Fitting an antibody Fv to a charged surface of a tRNA synthetase domain

The site posed a mixed chemical problem: lysines and arginines lay among phenylalanines and glycine-containing loops, so a binder had to accommodate both charge and nonpolar surface. The target was an aminoacyl-tRNA synthetase class I anticodon-binding domain-containing protein from Thermoleophilia, possibly just one domain of it. All structures and binding effects here were computed predictions, not measurements.

Target: MDSDAPVRLARAREALAGVEPFDGDHVEAVLRTLPDELGVKGKQVFQPIRVAISGGTVSPGIFESLAALGRDESLARIDAALERAGSSAGATRGDA

Starting Fv: VH: EVQLLESGGGLVQPGGSLRLSCAASGFTFSDYAMSWVRQAPGKGLEWVSAITGRRGVTYYADSVKGRFTISRDNSKNTLYLQMNSLRAEDTAVYYCAKEGFDTGAIDFWGQGTLVTVSS VL: DIQMTQSPSSLSASVGDRVTITCRASQSIMFSLNWYQQKPGKAPKLLIYAASNLQSGVPSRFSGSGSGTDFTLTISSLQPEDFATYYCQQDLSELYTFGQGTKVEIK

Here is the predicted structure of the unmutated complex.
Amino acid sequence: MDSDAPVRLARAREALAGVEPFDGDHVEAVLRTLPDELGVKGKQVFQPIRVAISGGTVSPGIFESLAALGRDESLARIDAALERAGSSAGATRGDA
Amino acid sequence: EVQLLESGGGLVQPGGSLRLSCAASGFTFSDYAMSWVRQAPGKGLEWVSAITGRRGVTYYADSVKGRFTISRDNSKNTLYLQMNSLRAEDTAVYYCAKEGFDTGAIDFWGQGTLVTVSS
Amino acid sequence: DIQMTQSPSSLSASVGDRVTITCRASQSIMFSLNWYQQKPGKAPKLLIYAASNLQSGVPSRFSGSGSGTDFTLTISSLQPEDFATYYCQQDLSELYTFGQGTKVEIK
């Protein structure tokens, strides 16, 4: 991961927290906007997510994998990945 | 269904120019980074250049930097490669390549167009 | 640039054999490794992405493993249609690079 991967992962975490319903189509709609917003390729947004939720192995697509985990589990895995990437435990999780 | 149709290949003399085009369909073209990958006769694959979806950020292999220009017209669903100052070692089949949305893997390839640079 | 070295350059095997092709990166690329199959006169076809994920429509006899610098493509039981050249490619950097290819020939 490049040095900005945690920043992109944190932004993805924020976007996912508000998705309702938390299914493949709605997750996709939200996450598809992030590469353009962040000025990067899709892979630079989704590779950190893929590592966070499955360690790089995903049988269904990434959106279907997030939906299958559900919001709470997806965010928990992303939060764990953010803690490993930084020494700070200060990232606030959105419990809405 | 995804389709990528390259055109513009042909025979050209060293020092000459060609412009390759790739007509894309079956996906939202502006959402995806695109690449050109070439293969010299009897040789392996060599990545040439890539361009991001909407912002159009470009990347080039050192072997073509300064001579080739990748571009796209999202209103026409078309990818381009302007090749200037061509050399014999640029002789290859050039593939239009669609990157996956969430990876840099090339999930769809065109049929390729042959560029021959010969005196 | 990140250099990708495949081994072997070519191999011969019989139908039913387990075939293993390796790819080594000049620096860690984590899981950012893809595998392609190319048959003569055809465009390449994606087999494996992100080191170990099978592309849709690819037979399950293909598998990928590895991380960091060392990666393996395995064909568990070689079929006649697997006669092809195989390439690895890294996508960690924005400057993609391919391995030199491994030609698999049927005995």

Numbering ran sequentially along each chain. Binder residues are marked VH or VL, and unmarked residues belong to the target. Each trial was compared with the parent sequence, the best design up to that point.

Trial 1 combined VH R55S and VH D102L. In CDR-H2, the arginine had hydrogen-bonded to the backbone of D36 and E37 and rested on G39. In CDR-H3, the aspartate had formed a salt bridge with R50 and contacted F46 and I62. For this variant, the predicted affinity improved greatly, and it became the parent sequence. VH S55 kept only the G39 contact, while VH L102 packed on F46 and made a backbone hydrogen bond to R50. VH F101 gained G42 and a backbone hydrogen bond with K43 but left F63, and VH D31 and VH Y32 lost their bonds to R32. Leucine plausibly suited the aromatic surface better than a carboxylate, although neither mutation was tested alone.

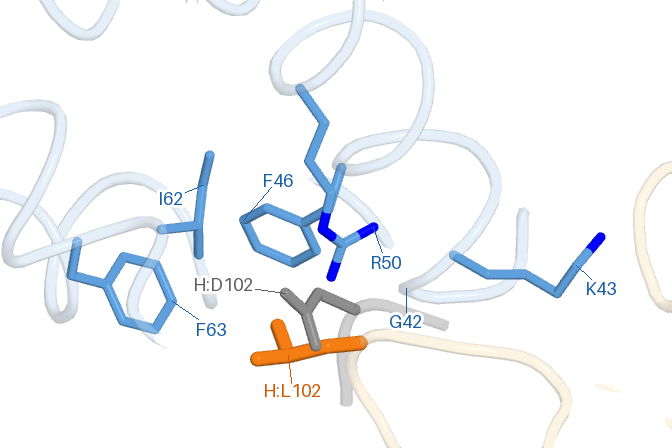
VH D102L near target G42, K43, F46, R50, I62 and F63, with the old side chain gray, the new one orange and target residues blue. These views use one predicted model apiece and draw its polar contacts as dashes; the text counts only contacts that most of the models share.

Trial 2 paired VH S55N, at the G39 contact, with VL A50L, where the CDR-L2 alanine had packed on V58. The pair likely disfavored complex formation. The asparagine stayed on G39 and the leucine reached both R50 and V58, but VH F101 lost G42. The added bulk may have shifted the fit.

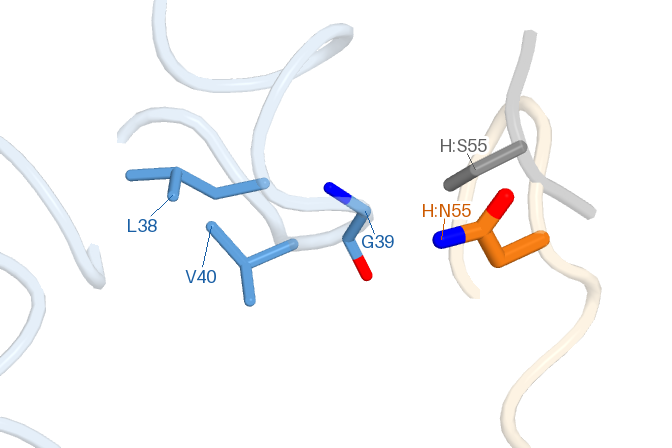
VH S55N near target L38, G39 and V40.

Trial 3 introduced VH E99W and VH F101N. The glutamate had paired with K41, and the phenylalanine had lain against R32, P35, G42 and F46. Our model estimated that the mutations sharply diminished binding. No reliable pose emerged. Removing a salt bridge and a broad aromatic contact together probably cost too much.

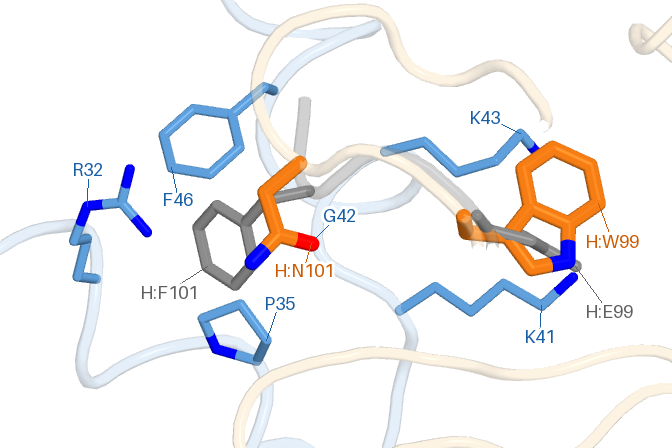
VH F101N and VH E99W overlaid on the parent pose, with target R32, P35, K41, G42, K43 and F46.

Trial 4 combined VH S55N with VL A50M, again replacing the residues on G39 and V58. The predicted affinity declined. This time the asparagine also hydrogen-bonded to the D36 backbone, while the methionine met R50 instead of V58. VH F101 again lost G42, suggesting a similar disturbance that the extra hydrogen bond did not offset.

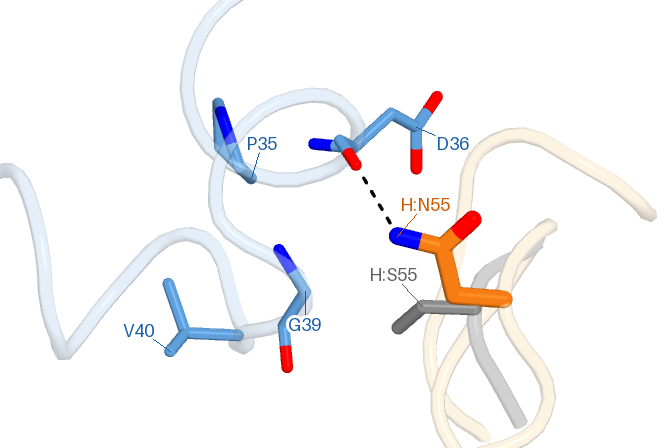
VH S55N near target P35, D36, G39 and V40.

Trial 5 tested VH S55A and VL N53H, whose original side chains had touched G39 and V58, respectively. These mutations likely disfavored complex formation. The alanine retained G39, but the histidine only grazed V58 and S59. Looser CDR-L2 packing or the missing serine hydroxyl could have been responsible.

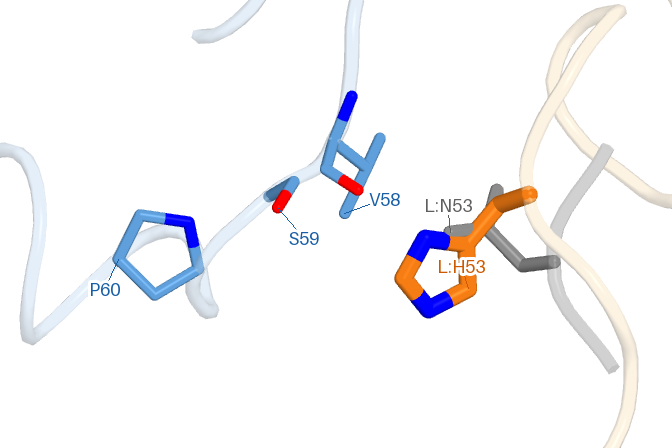
VL N53H near target V58, S59 and P60.

Trial 6 made VH R54V and VH G104W. The arginine had formed a salt bridge with D36, and the glycine had only brushed K43. Our model estimated a large loss of binding and could not place the Fv with confidence. Valine could not pair with D36, and tryptophan may not have fitted where there had been no side chain.

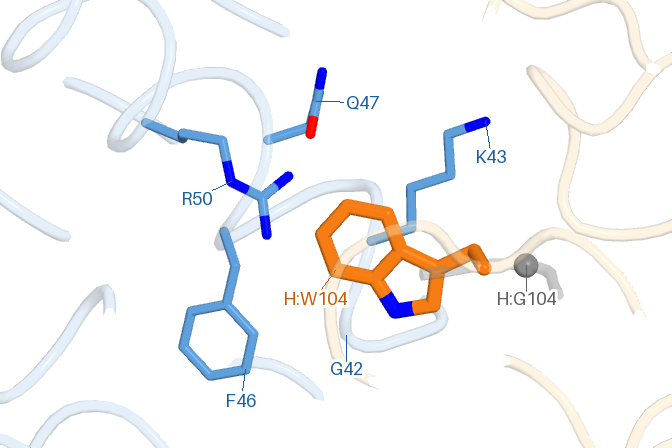
VH G104W near target G42, K43, F46, Q47 and R50.

Trial 7 joined VH T52I to VL L92F. The threonine had packed on V40, while the CDR-L3 leucine had sat at the fringe of M1, K43 and Q47. For this variant, the computed affinity fell. The isoleucine added K41 and the phenylalanine remained peripheral, but VH L102 lost its backbone hydrogen bond to R50. That loss may have outweighed the new packing.

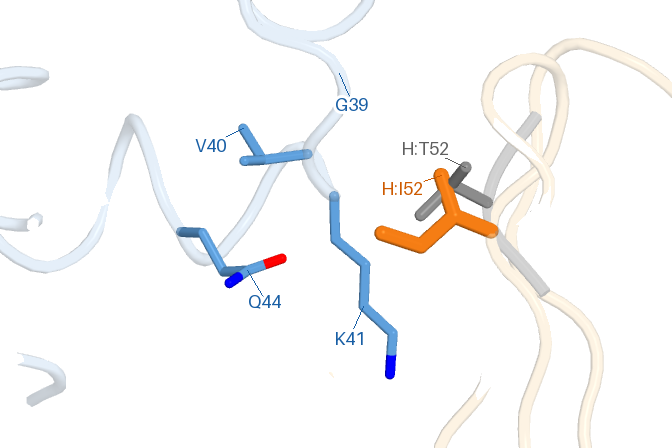
VH T52I near target G39, V40, K41 and Q44.

Trial 8 introduced VH A33K and VH F101R. The alanine had rested against K41, and the phenylalanine against R32, P35, G42 and F46. The pair likely disfavored complex formation strongly, and no dependable pose was found. Both mutations put positive charge where the parent had contacted a basic residue, making repulsion a plausible cause.

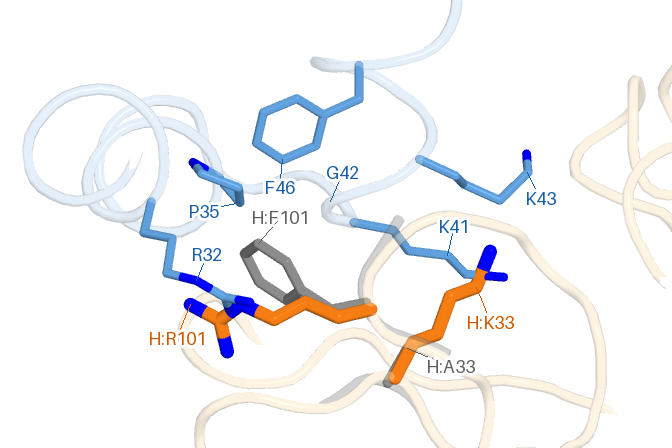
VH F101R and VH A33K overlaid on the parent pose, with target R32, P35, K41, G42, K43 and F46.

Trial 9 combined VH E99R, at the K41 salt bridge, with VL M30V, where the methionine had lightly touched Q47 and V51. Our model estimated that binding was greatly diminished. The pose was unresolved. Reversing the charge facing K41 seemed the likelier cause, given how little contact the methionine had made.

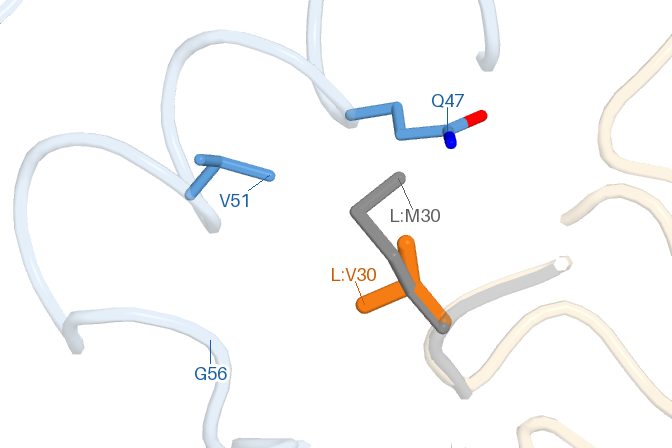
VL M30V overlaid on the parent pose, with target Q47, V51 and G56.

Trial 10 made VH T103W and VL S32D. The threonine had skimmed K43 and R50, and the CDR-L1 serine had hydrogen-bonded to Q47. The predicted affinity improved, and this variant became the parent sequence. VH W103 packed on R50, while VL D32 kept the Q47 bond and added a salt bridge with K43. VL F31 gained Q47, whereas VH S55 slipped off G39 and VL E94 lost its salt bridges to K41 and K43, ending up near the like-charged D2. An aromatic ring against arginine and a carboxylate beside lysine could each have helped.

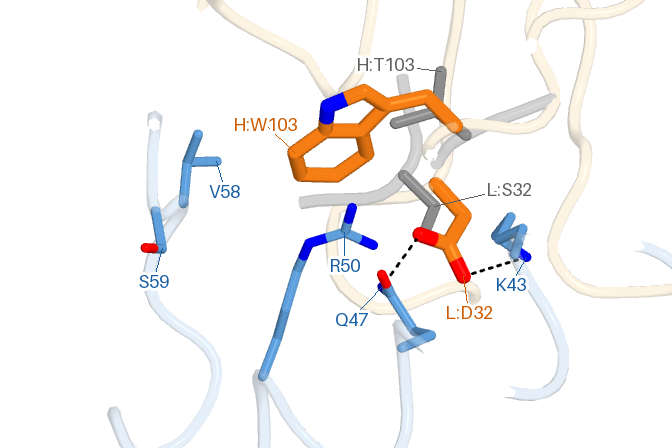
VH T103W and VL S32D with target K43, Q47, R50, V58 and S59.

Trial 11 paired VH V57F with VL D32R. The valine had packed on G39, and the aspartate had engaged K43 and Q47. The mutations likely disfavored complex formation by a wide margin, leaving no trustworthy pose. Arginine probably repelled K43, though the phenylalanine may also have crowded the G39 loop.

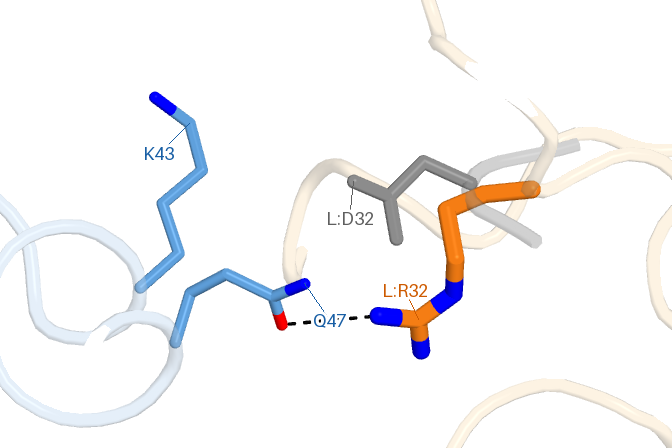
VL D32R near target K43 and Q47.

Trial 12 tested VH D31S and VH S55R. The aspartate had made only glancing contact with R32, as had the serine with D36, G39 and V40. Our model estimated that the pair diminished binding. VH S31 had no consistent partner, while the restored arginine regained G39 and its hydrogen bonds to the D36 and E37 backbone. These contacts did not explain the decline, although losing an acid near R32 might have contributed.

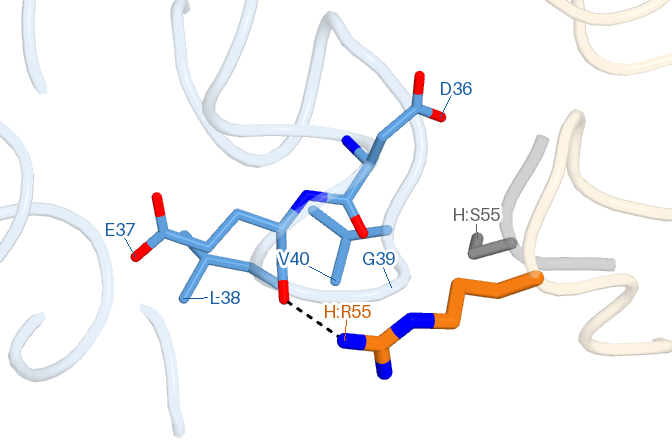
VH S55R near target D36, E37, L38, G39 and V40.

Trial 13 combined VH R54Q and VH F101I, replacing the salt-bridge partner of D36 and the ring on R32, P35 and F46. For this variant, the predicted affinity declined. The glutamine still touched D36 and made a backbone hydrogen bond, as VH S55 now did too. The isoleucine bonded backbone to backbone with K43 but lacked the ring's packing. Hydrogen bonds apparently could not replace the charge pair and aromatic surface.

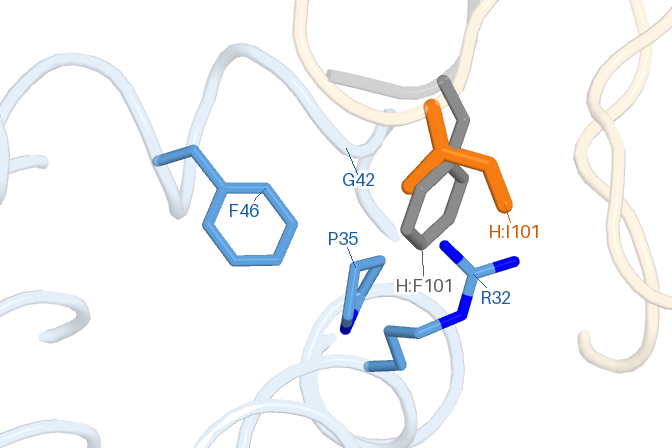
VH F101I near target R32, P35, G42 and F46.

Trial 14 made VH T52A and VH S55Y. The threonine had packed on V40, and the serine had hovered near D36, G39 and V40. The pair likely disfavored complex formation severely. The alanine scarcely reached G39 and V40, while the tyrosine lay on D36. VL Y96 gained a hydrogen bond to K41, but VL D91 stopped packing on K43. CDR-H2 may have fitted less well, though the contacts hardly accounted for so large a drop.

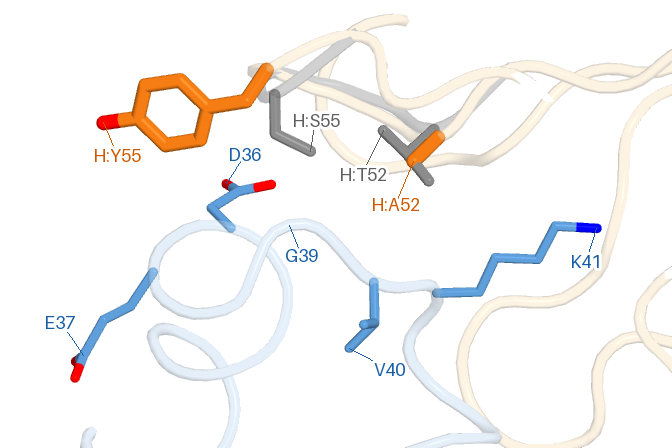
VH T52A and VH S55Y with target D36, E37, G39, V40 and K41.

Trial 15 introduced VH Y59S and VH W103I, whose original rings had packed on K41 and R50, respectively. Our model estimated that the mutations weakened binding. The serine made no lasting contact, and the isoleucine only brushed K43 and R50. VL Y96 gained a hydrogen bond to K41, and VL E94 moved away from D2 and Q44. The smaller side chains probably left the two long basic residues less well covered.

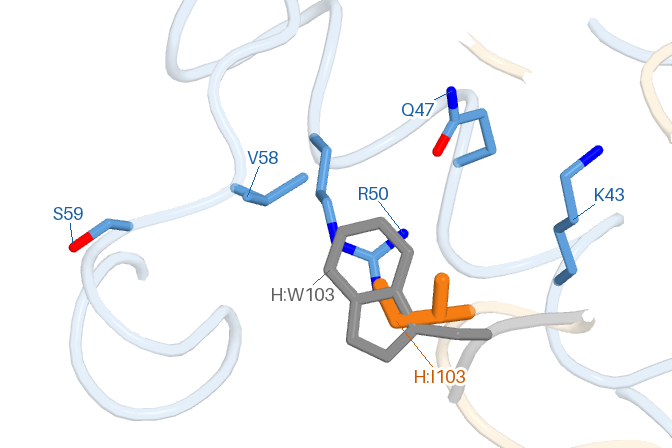
VH W103I near target K43, Q47, R50, V58 and S59.

The best design was that of trial 10, carrying VH R55S, VH D102L, VH T103W and VL S32D. It was predicted to bind far better than the start, with moderate confidence in the modelled interface.

Final Fv: VH: EVQLLESGGGLVQPGGSLRLSCAASGFTFSDYAMSWVRQAPGKGLEWVSAITGRSGVTYYADSVKGRFTISRDNSKNTLYLQMNSLRAEDTAVYYCAKEGFLWGAIDFWGQGTLVTVSS VL: DIQMTQSPSSLSASVGDRVTITCRASQSIMFDLNWYQQKPGKAPKLLIYAASNLQSGVPSRFSGSGSGTDFTLTISSLQPEDFATYYCQQDLSELYTFGQGTKVEIK

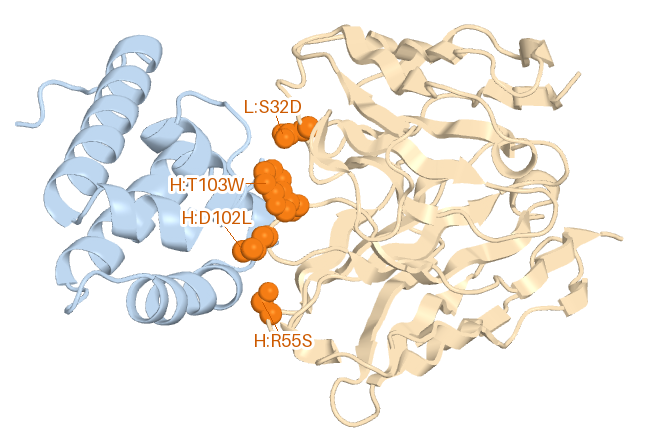
The final complex, with the target pale blue, the binder pale orange and side chains that differ from the start as orange spheres.

The predictions favored opposite charges at three places: VH E99 against K41, VL D32 against K43 and VH R54 against D36. They also favored a nonpolar CDR-H3 stretch, with aromatic VH F101 on R32, P35 and F46, aliphatic VH L102 on F46 and F63, and aromatic VH W103 on R50. VH A33 and VH Y59 flanked K41, and VL F31 covered Q47, G56 and V58. Because mutations came in pairs, each single preference remained an inference. On that basis, the changes to avoid were positive charge facing K41, K43 or R32, loss of the interface's aromatic rings, and added bulk at VH S55, VH G104 or VL A50.